A methionine on a helix of the target, ringed by alanines and lysines, marks the middle of this binding site. The target is the putative pre-16S rRNA nuclease of Bacillus subtilis, and the binder is a helical minibinder of 66 residues.

Target sequence: MRILGLDLGTKTLGVALSDEMGWTAQGIETIKINEAEGDYGLSRLSELIKDYTIDKIVLGFPKNMNGTVGPRGEASQTFAKVLETTYNVPVVLWDERLTTMAAEKMLIAADVSRQKRKKVIDKMAAVMILQGYLDSLN

Starting binder: SSEAIRQMFVEMIKRELREYLRAKGLDPDAPDEDEDEEEGNDPITKRFIERLAIILLVGLRALFRQ

This is the structural model for those sequences.
């Protein structure tokens, strides 16, 4: 039984999955999507998870730095409802501001350029969201 | 001690990025190259993302849970 971690962007859906014990997040894939066309990659997501039993979905919740919900946060809230309906499992919205900020600072200290930081953070986002949630359960 | 811990994780990140670029056949010292939208499925990239996420999350735990 596994927990699914998701990061919704406008052009990508990041996918991570826990181990059976719920200890460690593993990156599975970054699915190309088209949010403007209403394509959230659910066909591909279903293929990726078909061999697993999913207990719960953890979805990144991007808020403005002042704590208010902007357009990306609203998109995530809407997507959470779609996921609950589609997969019939609980969906937890996970605030990613602190993890993302701290990851950014570490990459800056490692002399990673702004373009590379964005790509690396975007690629890691689902893993960091899910692992952050799993760590909170201890 | 917090600065020493931070620097250790910074050096681990630098090493992982350099190893990743070499494994992809890229020059670690070259200007930024953009690989938009084609990311994710190859084993080298998956391993890198997993390792980097672990380094970052463990580092954050060590620095902010003290």

That methionine is Met106, and the binder's first and third helices meet over it while a loop reaches toward the target's Lys116 and Lys119. Substitutions are always in the binder, and residues numbered above 66 are the target's. All structures and outcomes are computed, not measured, with each effect judged by comparing modelled interfaces. Every mutant is built on and compared with the template, the best design so far.

## Tryptophans at the rim

What happens when Lys14Trp + Asp34Trp replaces charges with large rings? Predicted affinity holds steady. Binder position 14 loses its salt bridge to Asp111 and only grazes Ala110. In the binder's loop, Trp34 exchanges a salt bridge to Lys119 for packing and a backbone hydrogen bond with Lys116. Gains may offset losses, and the starting design remains the template.

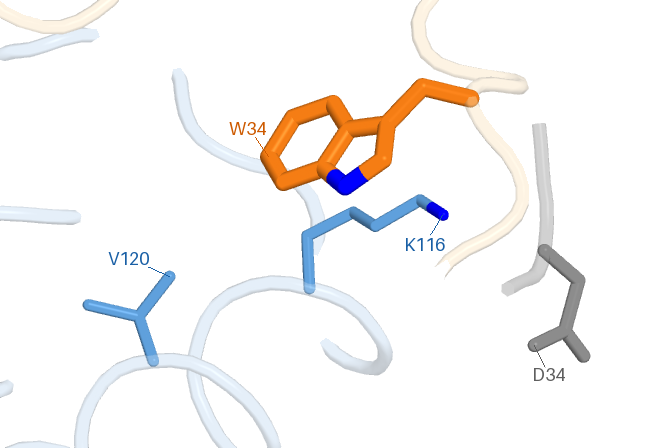
Asp34Trp near target Lys116 and Val120, with the old binder overlaid on the new pose, the old side chain gray, the new orange and target residues blue. Throughout, dashed lines are the polar contacts of just the one model drawn; the discussion ignores those that don't recur across predictions.

## Along the first helix

How does Arg6Met + Tyr20Phe fare? Predicted affinity rises sharply, and this mutant becomes the template. The binder's Arg6 hardly reached Met106, whereas Met6 lies against both it and Lys105. Its Phe20 rests on Lys116, where tyrosine had no lasting contact. The pose shifts, bringing binder Val10 onto Met106 and Ile13 onto Leu107. Nonpolar side chains plausibly suit the methionine and the lysines' hydrocarbon stems, though neither substitution can be credited alone.

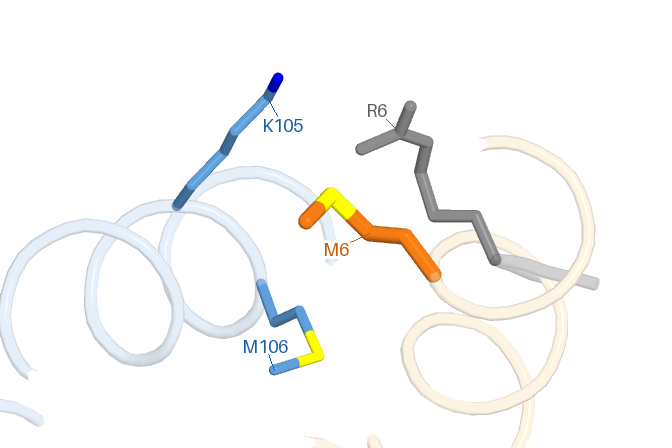
Arg6Met beside target Lys105 and Met106.

## One shorter, one longer

Does Leu17Ala + Ala53Met make a difference? By the model, binding is about as likely as before, so the template stays. The binder's Ala17 gives up leucine's contact with Val112, while Met53, on the third helix, reaches Lys123 and Met124 from a spot where alanine only brushed the target. The two may cancel.

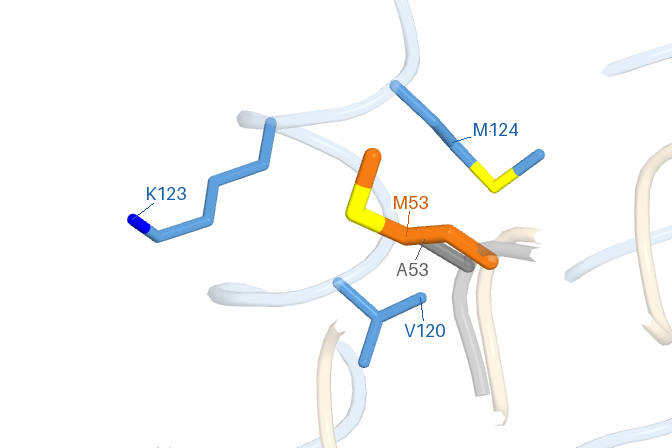
Ala53Met with target Val120, Lys123 and Met124.

## A glycine in the second helix

What about Leu17Ala + Glu19Lys + Leu21Arg + Gly40Leu? Predicted affinity is essentially unchanged, and nothing is kept. Binder position 17 again leaves Val112, and neither new positive side chain finds a steady partner. The binder's Leu40 leans on Gln115, where glycine had skimmed Lys119, perhaps replacing the lost packing.

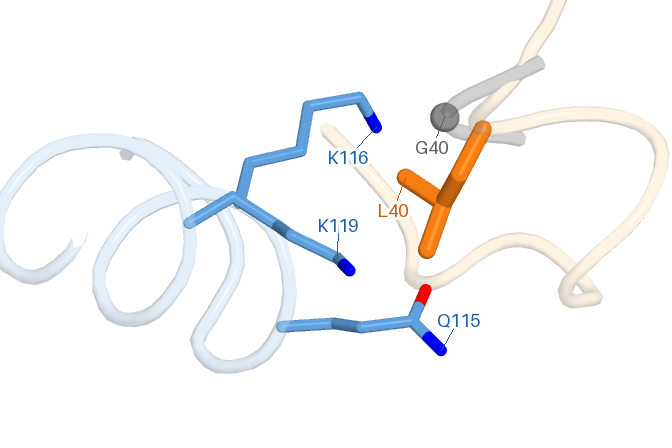
Gly40Leu near target Gln115, Lys116 and Lys119.

## Rings on the third helix

Where does Leu17Val + Glu39Gln + Glu50Trp + Leu60Trp lead? Predicted affinity falls steeply. The binder's Leu60 nestled among Thr99, Ala102, Ala103, Met106 and Met128, but tryptophan retains only Thr99 and Ala102. The pose shifts: binder Trp50 leaves Lys123 for target Gln26, binder Gln39 meets target Lys32, and binder Val17 scarcely reaches Val112. An oversized ring at position 60 is a reasonable suspect, though it is not tested alone.

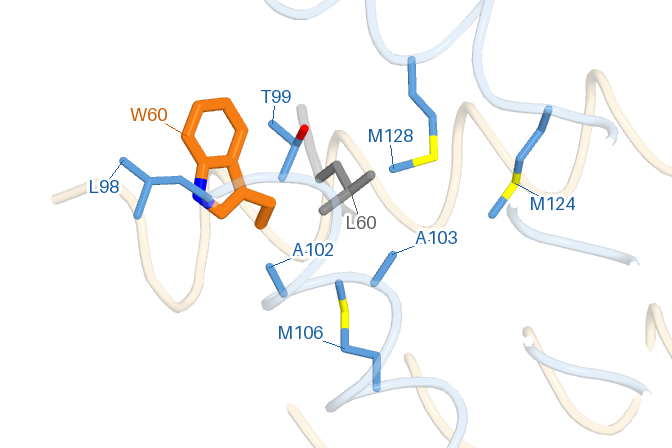
Leu60Trp among target Thr99, Ala102, Ala103, Met106 and Met128.

## Histidine and the loop

What would you expect from Leu21Lys + Glu33Lys + Glu35Val + Leu57His? The model finds it about as likely to bind as the template, which stays. The binder's His57 keeps leucine's contact with Val127 and hydrogen-bonds to Gln131. Its Lys21 makes no steady contact, and loop positions 33 and 35 keep their bonds to Lys116 and Gln115, presumably because these use the backbone.

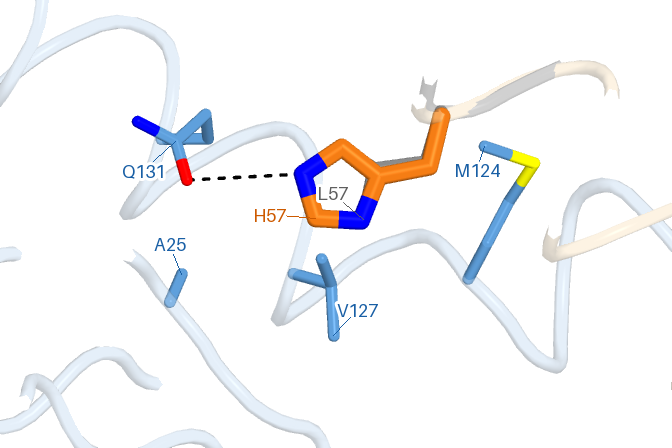
Leu57His beside target Met124, Val127 and Gln131.

## A methyl and a hydroxyl

How does the interface respond to Val10Ile + Phe20Tyr? Binding becomes less likely, by the model. Binder position 10 still touches Met106, Ala109 and Ala110, and position 20 still touches Lys116, so these contacts do not explain the decline. Farther off, the binder's Ile49 and Glu50 slip from Lys123, hinting at a small repositioning.

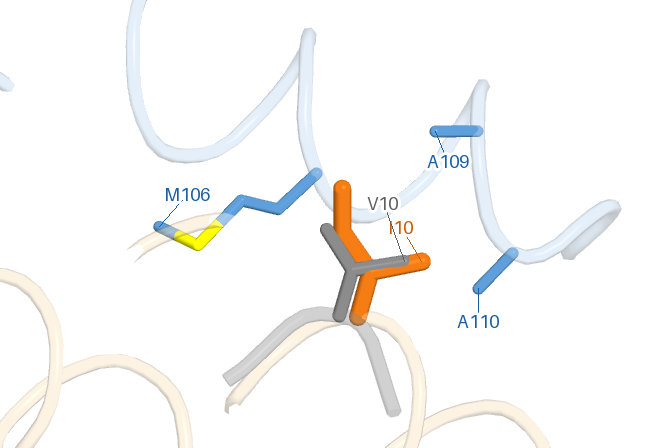
Val10Ile against target Met106, Ala109 and Ala110.

## Arginine and glycine

What follows from Met8Arg + Leu17Gly? Predicted affinity falls. Binder position 8 has no stable target contact either way, and position 17 loses Val112. Alanine lost that same contact in mutants that held level, so glycine's tendency to loosen a helix may matter more. The arginine could also contribute.

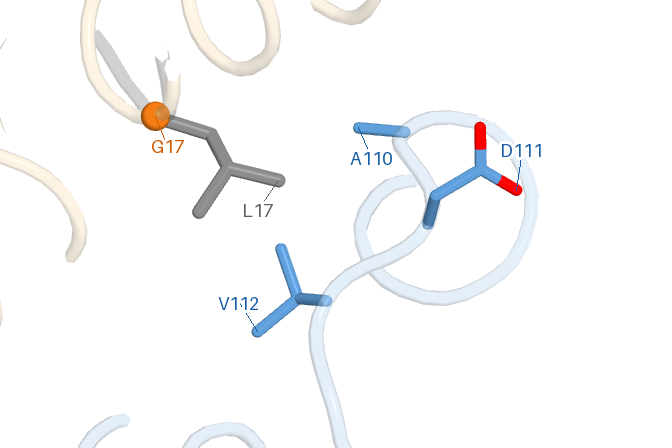
Leu17Gly near target Ala110, Asp111 and Val112.

## Charges on two helices

And Glu19Lys + Ile54Glu? This mutant is far less likely to bind, by the model, which cannot place it reliably. Neither original residue steadily touched the target. Since Glu19Lys was tolerated in an earlier combination, suspicion falls on the binder's Glu54, whose charge might disturb the fold.

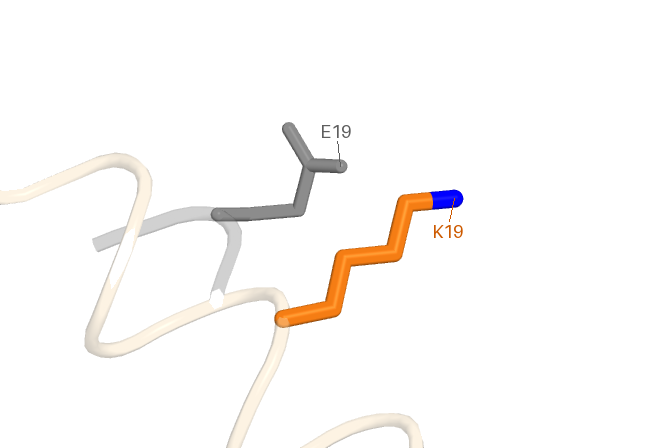
Glu19Lys, with the old binder overlaid on the new pose and no target residue near enough to draw.

## Acids and a methionine

What does Leu26Glu + Glu39Asp + Thr45Glu + Leu60Met do? It brings a large fall in predicted affinity. Yet the binder's Met60 keeps all of leucine's partners, its Glu45 gains a salt bridge to Lys119, and positions 26 and 39 stay off the target. Elsewhere, binder Met6 loses Lys105 and binder Asp34 loses bonds to Ser113 and Arg114, but the contacts leave the size of the fall unexplained.

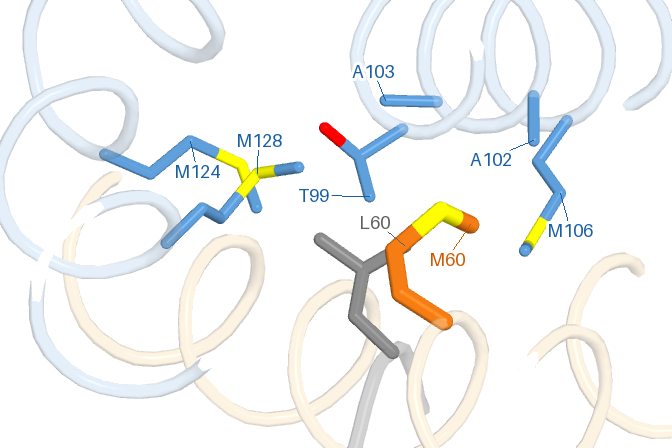
Leu60Met among target Thr99, Ala102, Ala103, Met106 and Met128.

## A pair of tyrosines

How does Leu17Tyr + Glu50Tyr compare? Predicted affinity stays level, and the template stands. The binder's Tyr17 keeps Val112, adds Asp111 and hydrogen-bonds to the backbone of Ser113. Meanwhile its Asp32 loses hydrogen bonds to that serine, and Tyr50 gives up glutamate's contact with Lys123. The target's loop seems to swap partners without net benefit.

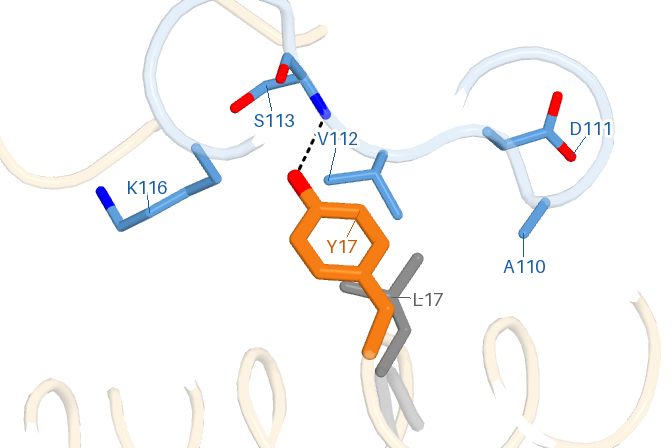
Leu17Tyr beside target Asp111, Val112 and Ser113.

## Two glutamates

What comes of Glu33His + Glu50Asp? Predicted affinity drops sharply, and no dependable pose emerges. In the template, Glu33 bonds through its backbone to Lys116 and Glu50 lies against Lys123. Both have been replaced before without evident cost, so glutamate itself appears dispensable. Aspartate's poor fit to helices is one possibility, but the cause is unresolved.

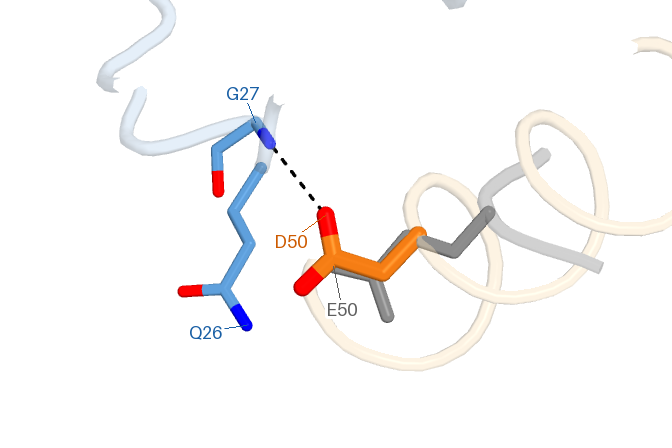
Glu50Asp near target Gln26 and Gly27, with the old binder overlaid on the new pose.

## Familiar substitutions regrouped

What if Leu17Ala + Leu21Arg + Gly40Leu + Ala53Met come together? Predicted affinity rises slightly, and all four pass into the template. The binder's Met53 again settles on Lys123 and Met124, its Leu40 lightly touches Gln115 and Lys116, Ala17 lets go of Val112, and Arg21 has no steady partner. The added nonpolar reach may help, but each substitution has also appeared in a mutant that changed nothing.

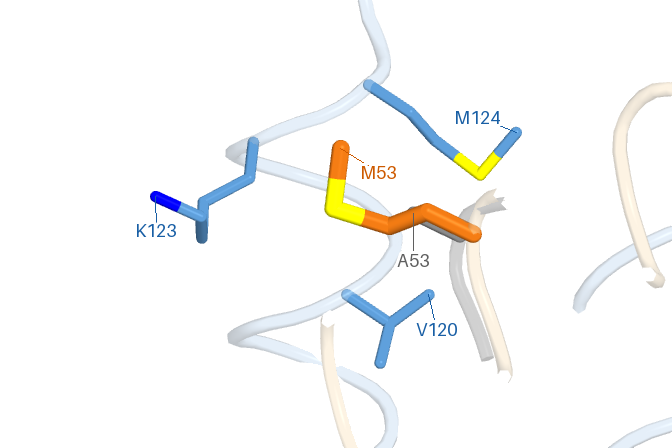
Ala53Met facing target Val120, Lys123 and Met124.

## Moving a lysine

Does Glu19Lys + Lys46Gln shift the new template? By the model, it is no more or less likely to bind, and it is set aside. Binder position 19 stays off the target, while its Gln46 just reaches Lys119 and Lys123, which lysine did not. Removing a positive charge there could ease repulsion, but no benefit shows.

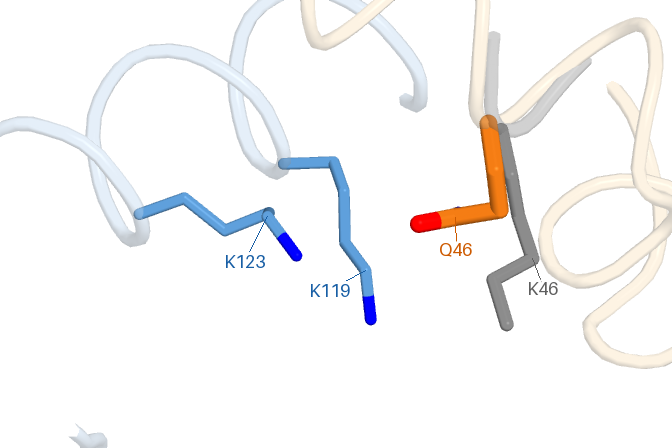
Lys46Gln near target Lys119 and Lys123.

## Fewer charged side chains

What is the effect of Phe20Tyr + Asp32Met + Glu33Thr + Arg61Ile? Predicted affinity barely moves, leaving the template in place. The binder's Met32 gives up a salt bridge to Lys116 but lies along Val112, Ser113 and Lys116, its backbone bonding to Asp111. Its Ile61 keeps Gln131 without the bridge to Asp135, and positions 20 and 33 still meet Lys116. These salt bridges appear replaceable.

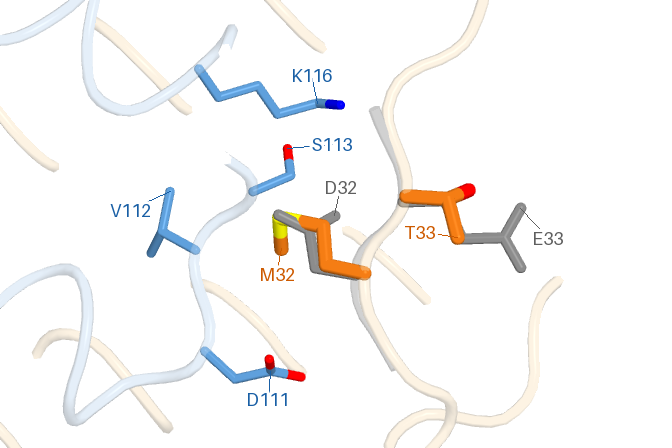
Asp32Met and Glu33Thr beside target Asp111, Val112, Ser113 and Lys116.

## An amide and a leucine

How about Glu35Asn + Arg61Leu? The modelled likelihood of binding is much the same, so neither is kept. Binder position 35 loses its faint touch on Gln115 and Lys116, and position 61 now only skims Gln131 and Asp135. Again, the arginine's salt bridge seems to contribute little.

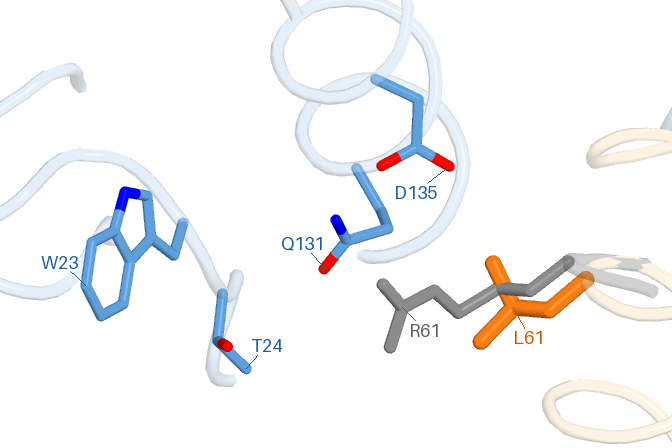
Arg61Leu with target Trp23, Thr24, Gln131 and Asp135.

## Asparagines near the C-terminus

Which way does Arg61Asn + Phe64Asn go? Predicted affinity falls. The binder's Phe64 covered Leu98, Thr99 and Ala102, whereas both asparagines hydrogen-bond to Asp135. Since mutants lacking the binder's Arg61 have held level, uncovering that largely nonpolar patch is the likelier cause.

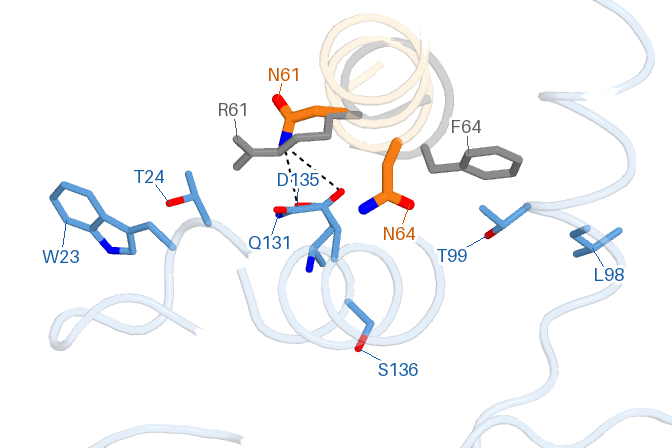
Phe64Asn and Arg61Asn near target Leu98, Thr99, Gln131 and Asp135.

## Glutamine and proline

What do you predict for Lys46Gln + Ile54Pro? It is slightly more likely to bind, by the model, and becomes the template. The binder's Gln46 again grazes Lys119 and Lys123, and its Pro54, like isoleucine, makes no steady target contact. Elsewhere, binder Arg21, Pro31 and Asp32 all engage Asp111. Proline usually strains a helix, but might here adjust the binder's shape favorably; the contacts do not show how.

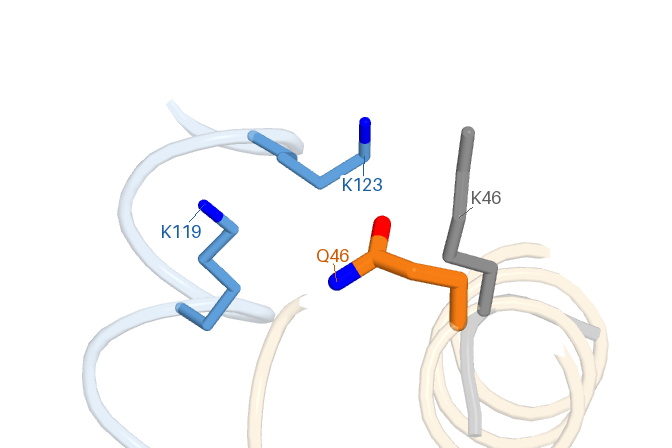
Lys46Gln beside target Lys119 and Lys123.

## What this target wants

The best design carries Arg6Met + Leu17Ala + Tyr20Phe + Leu21Arg + Gly40Leu + Lys46Gln + Ala53Met + Ile54Pro. Its predicted affinity is far above the starting design's, and its interface is modelled with confidence.

Final binder: SSEAIMQMFVEMIKREAREFRRAKGLDPDAPDEDEDEEELNDPITQRFIERLMPILLVGLRALFRQ

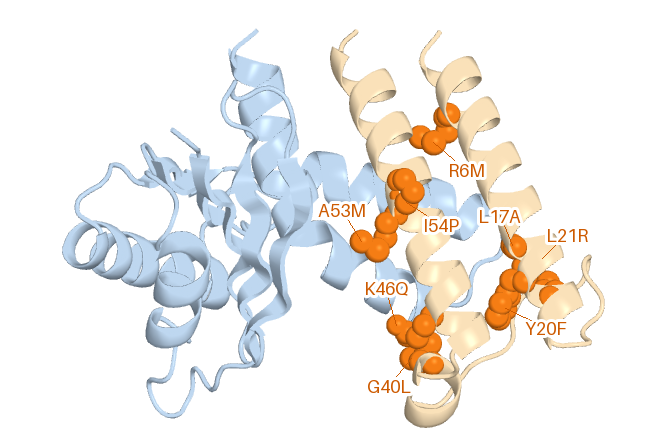
The final complex, with the target pale blue, the binder pale orange and side chains changed from the start as orange spheres.

The predictions favor a nonpolar cover around the target's Met106, supplied by binder Met6, Val10, Ile13, Leu56 and Leu60. The largest gain comes with methionine at binder position 6 together with phenylalanine at 20, against Lys116. The binder's third helix extends that cover with Met53 on Met124, Leu57 on Val127 and an aromatic ring at 64 over Leu98, Thr99 and Ala102.

The rim looks more forgiving: binder position 17 accepts alanine or tyrosine, 57 accepts histidine, and salt bridges from 14, 32, 34 and 61 can be traded away. As inferences from combined substitutions, the predictions favor keeping leucine at 60 and avoiding a small polar residue at 64, glycine at 17, aspartate at 50 and glutamate at 54.